Side-chain replacements in a nanobody designed against a bacterial ATPase

The target is an ATPase from Alphaproteobacteria, or possibly one domain of it.

Target sequence: MRANMQNGTLIKTIFLKATPEKVWSYLTEADKLGEWFHPAKENLKAGSSYALKSASEPDPDCKLCWGEVLKANPFDLLIYSFTHDHLAGHETTVRWDLAPVHGGTQLVMTHSGLEEAADPLGMLASHDAGWDKHFGQLREALT

Starting nanobody, numbered sequentially rather than by an antibody scheme: EVQLVESGGGLVQAGGSLRLSCVASGIISGVNMLAWYRQPPGNERDWVATIVFGYTNYADSVKGRFTVSRDNAKNTLYLQMNSLEPEDTATYYCWDGLDSIWGQGTLVTVSS

The two are predicted to dock like this:
Amino acid sequence: MRANMQNGTLIKTIFLKATPEKVWSYLTEADKLGEWFHPAKENLKAGSSYALKSASEPDPDCKLCWGEVLKANPFDLLIYSFTHDHLAGHETTVRWDLAPVHGGTQLVMTHSGLEEAADPLGMLASHDAGWDKHFGQLREALT
Amino acid sequence: EVQLVESGGGLVQAGGSLRLSCVASGIISGVNMLAWYRQPPGNERDWVATIVFGYTNYADSVKGRFTVSRDNAKNTLYLQMNSLEPEDTATYYCWDGLDSIWGQGTLVTVSS
């Protein structure tokens, strides 16, 4: 139990009735990201910058968060840096681990670096709540 | 579903003050990351200020002049704008990061 706890790190495990290939497409493809998270300008690929933007009127191109794709092993592992204005540009890391389980996918998200922000509890609590909401939307999109 | 409605915009002389309000139609908890953005005429929408719990953060261009606050009982986010400059002219939007929604905007015009 304690060996798996990282102070100030968000770890979320969810199970999806979809193949790792399909789940991967929802983590990396620009318009599919918009179904549960935020749309991207371009598909995410290793070594490239990315930006996630508002899909809502009146400014669908407003950049909400951004970073660099650090690693992209299809159907297995995605790692990107992550920041936004509310973090004052403080960089964090989001890691996604995918594994097949019983005809579906186990998806583990690890979001680290929020503890080092100026208001760590506010950032941890708001991102904890935000990821839970997004994962509800991801489950709905992949049913 | 949460909806956000801004009000309080208008025409003001440089050096003046305005207070903007953003009323939410649904329940907003302390963990919602709430913010003000502004979009100057012909420009991109820029971040102004954020509040989550009691913690606030501001863009450098508005520090010391603008104050963001919230009233949980009224489900309302405020932006107090003092020492206004013509460069503060913009449509001001509130944003709820948890629900990923924007208000409709309220126009502020600062004349010299």

All structures and binding effects here are inferred by computation, not observed in experiments.

Q: The starting nanobody is the first template. G97F replaces its CDR3 residue Gly97, which has no steady contact with the target. How should this mutant rank against the template?

A: Far below it in predicted binding. No reliable bound arrangement emerges, perhaps because the neighboring side chains in this template leave too little room for a ring.

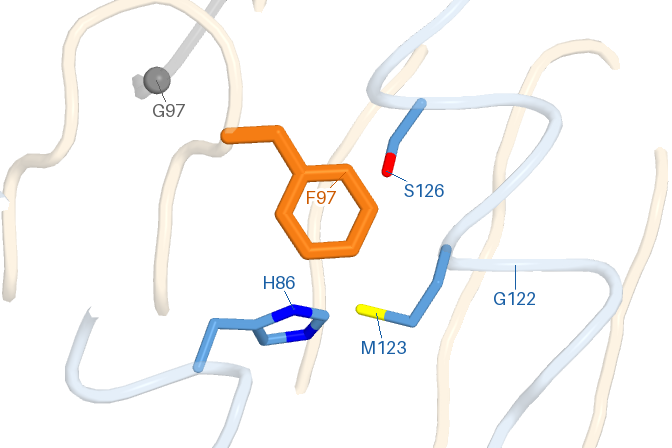
G97F near target His86, Gly122, Met123 and Ser126, with the old residue gray, the new one orange and the target blue. These views use one predicted model apiece and draw its polar contacts as dashes; only those that persist from model to model count as bonds in the text.

Q: V31T replaces CDR1 Val31, which rests against target Ala125 and Ala129. T50I replaces CDR2 Thr50, which packs against and hydrogen-bonds to target His86. Does this double mutant bind more tightly than the template?

A: No, it is predicted to bind less tightly. Thr31 keeps only Ala129, and Ile50 touches His86 without a hydrogen bond. Binder Tyr55 gains target Met123, but binder Met33 loses target His84 and Met123, and binder Tyr37 loses His86. The missing hydroxyl at position 50 may matter, though either replacement could be responsible.

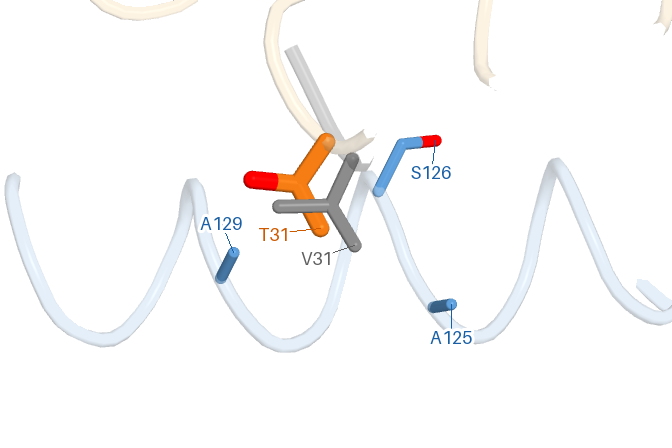
V31T beside target Ala125, Ser126 and Ala129.

Q: F53W replaces CDR2 Phe53, which lies on target Leu121, Gly122 and Ala125. L98R replaces CDR3 Leu98, which touches target Ala129 and Lys133. Does binding rise?

A: No, predicted binding falls sharply, and the nanobody's placement becomes uncertain. Tryptophan may crowd this helical surface, or arginine may repel Lys133.

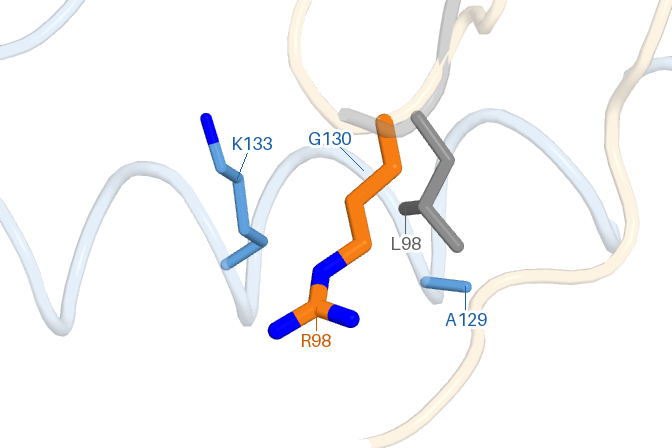
L98R beside target Ala129, Gly130 and Lys133.

Q: T50H replaces the threonine bonded to target His86, while Y55R replaces CDR2 Tyr55, which leans on target Asp119. Would you keep this mutant or drop it?

A: Drop it; modelled binding suffers badly, with no dependable complex. Arginine might seem suited to an aspartate, but histidine may be too bulky beside His86. Their effects cannot be separated.

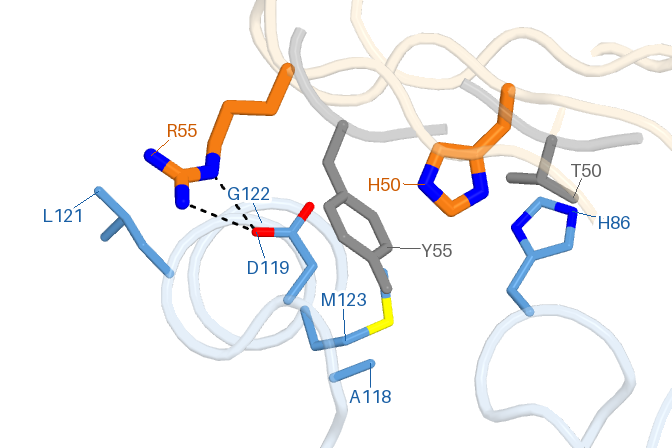
Y55R and T50H near target His86, Ala118, Asp119 and Met123.

Q: T50H, again facing target His86, now comes with D99E, which lengthens the CDR3 aspartate that forms a salt bridge with target Lys133. What does this do to affinity?

A: It greatly lowers predicted affinity, leaving the binding geometry unresolved. Glutamate preserves the charge, so suspicion falls on the recurring T50H, without proof.

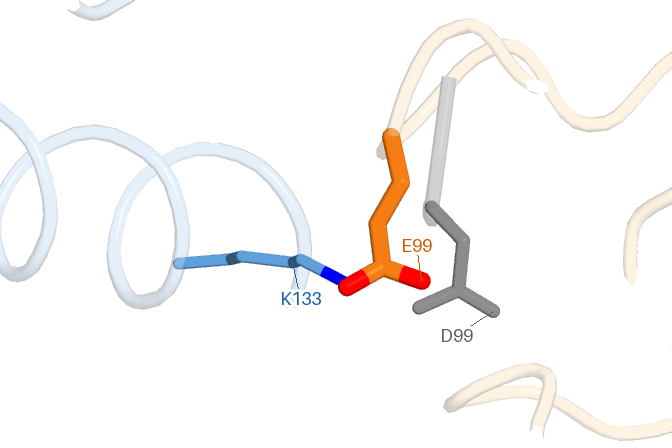
D99E beside target Lys133, with the mutant overlaid on the template's pose.

Q: Y55F removes the hydroxyl from the binder ring touching target Asp119. N57L replaces CDR2 Asn57, which only grazes target His86 and Ala88. Where should this mutant rank?

A: Above the template in predicted binding, so it becomes the new template. Phe55 contacts target Ala118 as well as Asp119, and Leu57 settles against His86 and Ala88, although binder Val31 loses target Ala125. Better nonpolar packing probably helps, but the credit belongs to the pair.

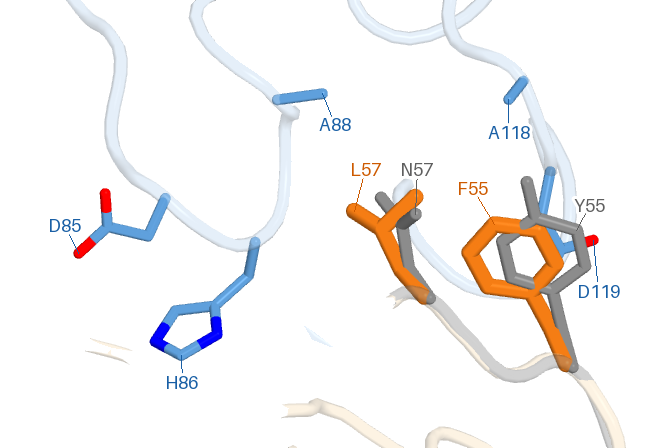
Y55F and N57L near target His86, Ala88, Ala118 and Asp119.

Q: A35G trims CDR1 Ala35, which brushes target His86. L98T shortens the binder leucine lying against target Ala129 and Lys133. Does this mutant bind more tightly than the template?

A: No, much less tightly, by prediction. Gly35 makes no lasting contact, and Thr98 merely skims target Ser126, Gly130, Lys133 and His134. Binder Leu57 also loses His86. The lost packing apparently outweighs a new hydrogen bond from binder Tyr37 to target Asp85 and a contact from binder Trp102 to target Pro58.

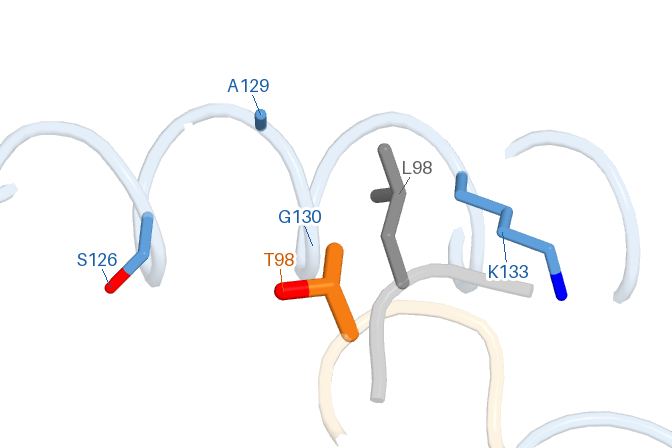
L98T beside target Ser126, Ala129, Gly130 and Lys133.

Q: M33E replaces CDR1 Met33, which sits among target His84, His86, Met123 and Ser126. Does binding rise?

A: No, computed binding falls steeply, and no convincing complex forms. Burying a negative charge here probably costs more in lost hydration than the nearby histidines can repay.

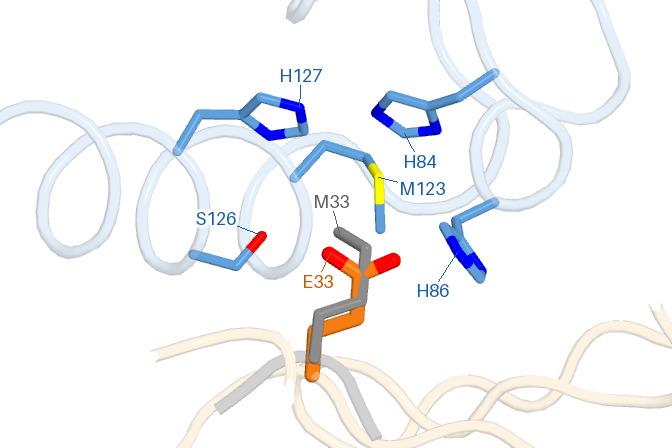
M33E overlaid on the template's pose, near target His84, His86, Met123 and Ser126.

Q: T50P replaces the binder threonine bonded to target His86, and F55K replaces the ring against target Ala118 and Asp119. Keep or drop?

A: Drop it; binding is expected to suffer greatly, and the nanobody cannot be placed reliably. Proline lacks the hydroxyl and may distort the backbone, though lysine could also contribute.

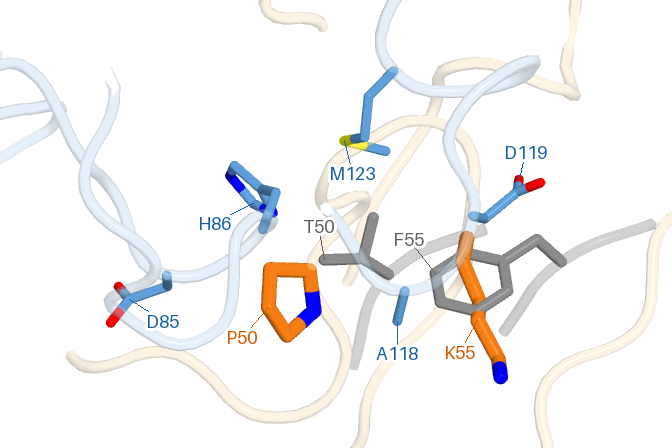
F55K and T50P overlaid on the template's pose, near target Asp85, His86, Ala118 and Asp119.

Q: F55G removes the binder side chain resting on target Ala118 and Asp119. What happens to affinity?

A: Nothing meaningful; predicted affinity holds steady, and the template keeps Phe55. Gly55 scarcely reaches Asp119. Binder Val31 and Arg45 gain target Ala125 and Glu57, respectively, while binder Met33 loses target Ser126. The ring seems dispensable, perhaps because shifts elsewhere compensate.

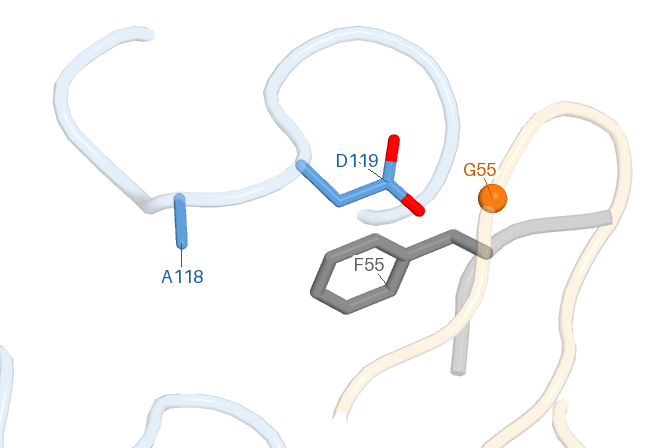
F55G beside target Ala118 and Asp119.

Q: F55V puts valine in place of the same ring beside target Ala118 and Asp119. How should this mutant rank?

A: Far below the template in modelled binding. Val55 retains only Asp119. Binder Phe53 loses target Gly122 and binder Leu57 loses target His86, although binder Tyr37 gains a hydrogen bond to target Asp85. Since glycine is tolerated, lost bulk is an unlikely cause. Valine's branching next to the backbone may instead disturb CDR2.

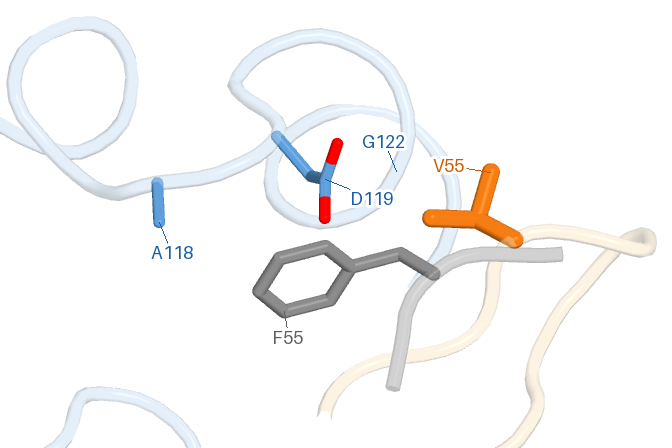
F55V beside target Ala118, Asp119 and Gly122.

Q: D99N neutralizes the binder aspartate paired with target Lys133. Does the mutant bind more tightly?

A: No, it is predicted to bind about as tightly, and the template keeps Asp99. Asn99 hydrogen-bonds to Lys133, suggesting that a neutral polar partner can stand in for the salt bridge.

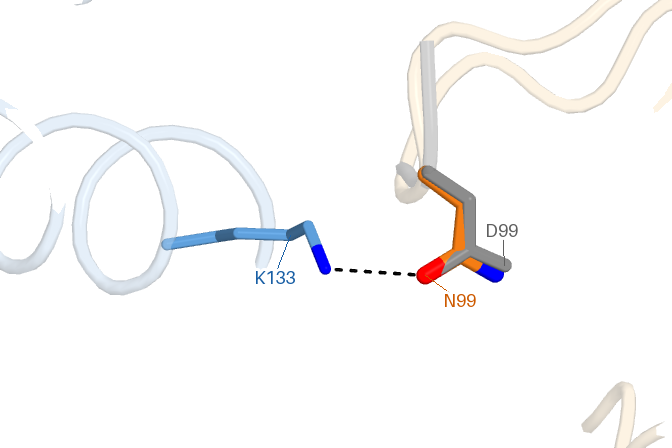
D99N beside target Lys133.

Q: V31W enlarges the binder valine touching target Ala129. W95A cuts back CDR3 Trp95, which lies against target Leu64 and His86. Does binding rise?

A: No, predicted binding drops heavily, and the nanobody sits differently on the target. Trp31 just grazes target Lys133, while Ala95 has no stable contact. Crowding at position 31, a cavity at position 95, or both could explain the move.

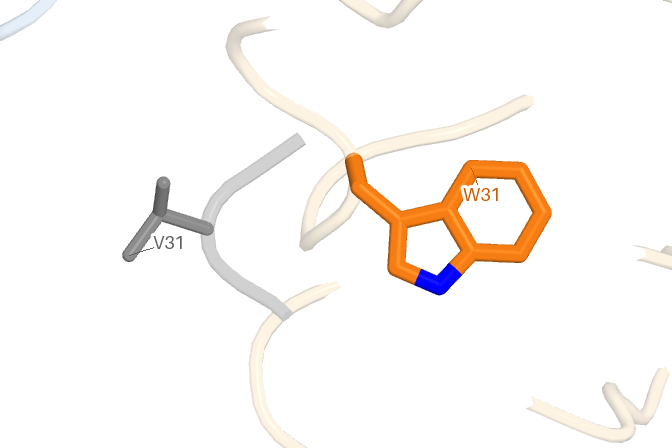
V31W, with the template overlaid on the mutant's pose.

Q: M33I puts a branched side chain in place of the binder methionine touching target His84, His86, Met123 and Ser126. Would you keep it or drop it?

A: Keep it; predicted binding improves, and M33I joins the template. Ile33 touches only His86 and Ser126, while binder Val31 regains target Ala125. Contacts alone do not explain the gain, but a compact, less flexible nonpolar residue may fit more easily.

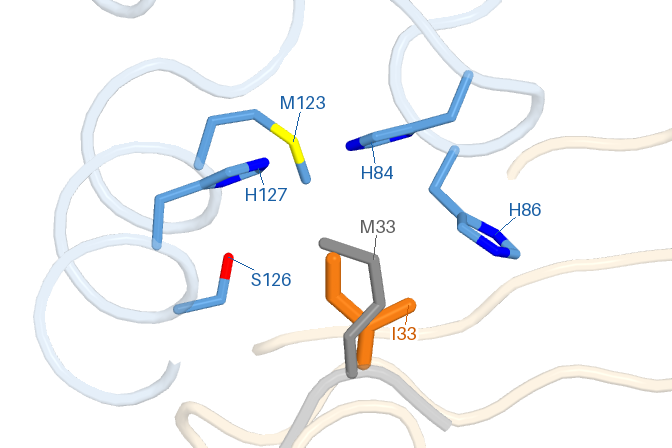
M33I among target His84, His86, Met123, Ser126 and His127.

Q: G97F is now made in the template carrying M33I, Y55F and N57L, where binder Gly97 still has no steady target contact. What does it do to affinity?

A: It raises predicted affinity, and the replacement is kept. Phe97 nestles against target His84, His86 and His127. Binder Tyr37 gains a hydrogen bond to target Asp85 and binder Trp102 reaches target Pro58, while binder Trp95 loses His86. The same replacement fares very poorly in the starting nanobody, so context matters. Ile33 plausibly frees space that methionine fills near His84, although the CDR2 replacements could contribute too.

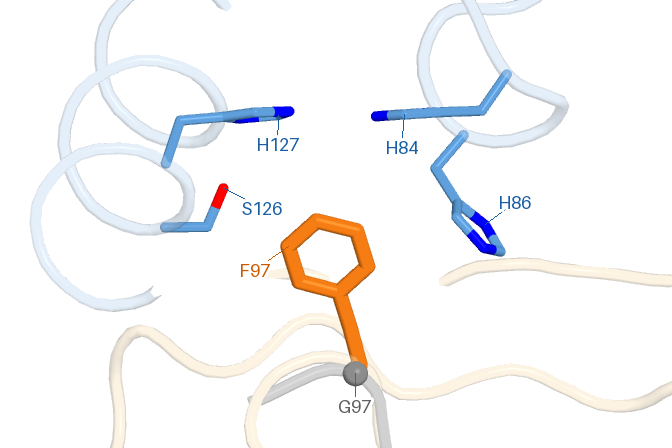
G97F among target His84, His86, Ser126 and His127.

The best design combines M33I, Y55F, N57L and G97F. Its interface is confidently modelled, and its predicted binding is far better than that of the starting nanobody.

Final sequence: EVQLVESGGGLVQAGGSLRLSCVASGIISGVNILAWYRQPPGNERDWVATIVFGFTLYADSVKGRFTVSRDNAKNTLYLQMNSLEPEDTATYYCWDFLDSIWGQGTLVTVSS

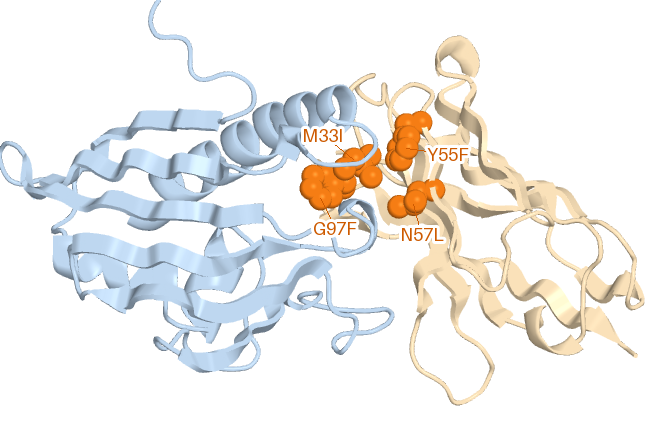
The final complex, with the target pale blue, the binder pale orange and the side chains that differ from the start as orange spheres.

The predictions favor a binder that surrounds target His86 with well-fitted, largely nonpolar side chains: compact Ile33, aromatic Phe97 where there is room, and Leu57, tested only together with Y55F. Binder Thr50 supplies a hydrogen bond to His86, and framework Tyr37 another to target Asp85. Every mutant replacing Thr50 fares worse, though each also carries a second replacement.

Around this center, the favored design keeps binder Val31, Phe53 and Leu98 as nonpolar contacts along the target's helical stretch from Leu121 to Ala129, and binder Trp95 against target Leu64. Binder position 99 accepts aspartate or asparagine opposite target Lys133, and position 55 accepts phenylalanine or glycine. The predictions argue against glutamate at 33, valine at 55 and phenylalanine at 97 in the otherwise unchanged nanobody. Less certainly, they also disfavor giving up the small hydroxyl-bearing side chain at 50 or shrinking the nonpolar ones at 95 and 98.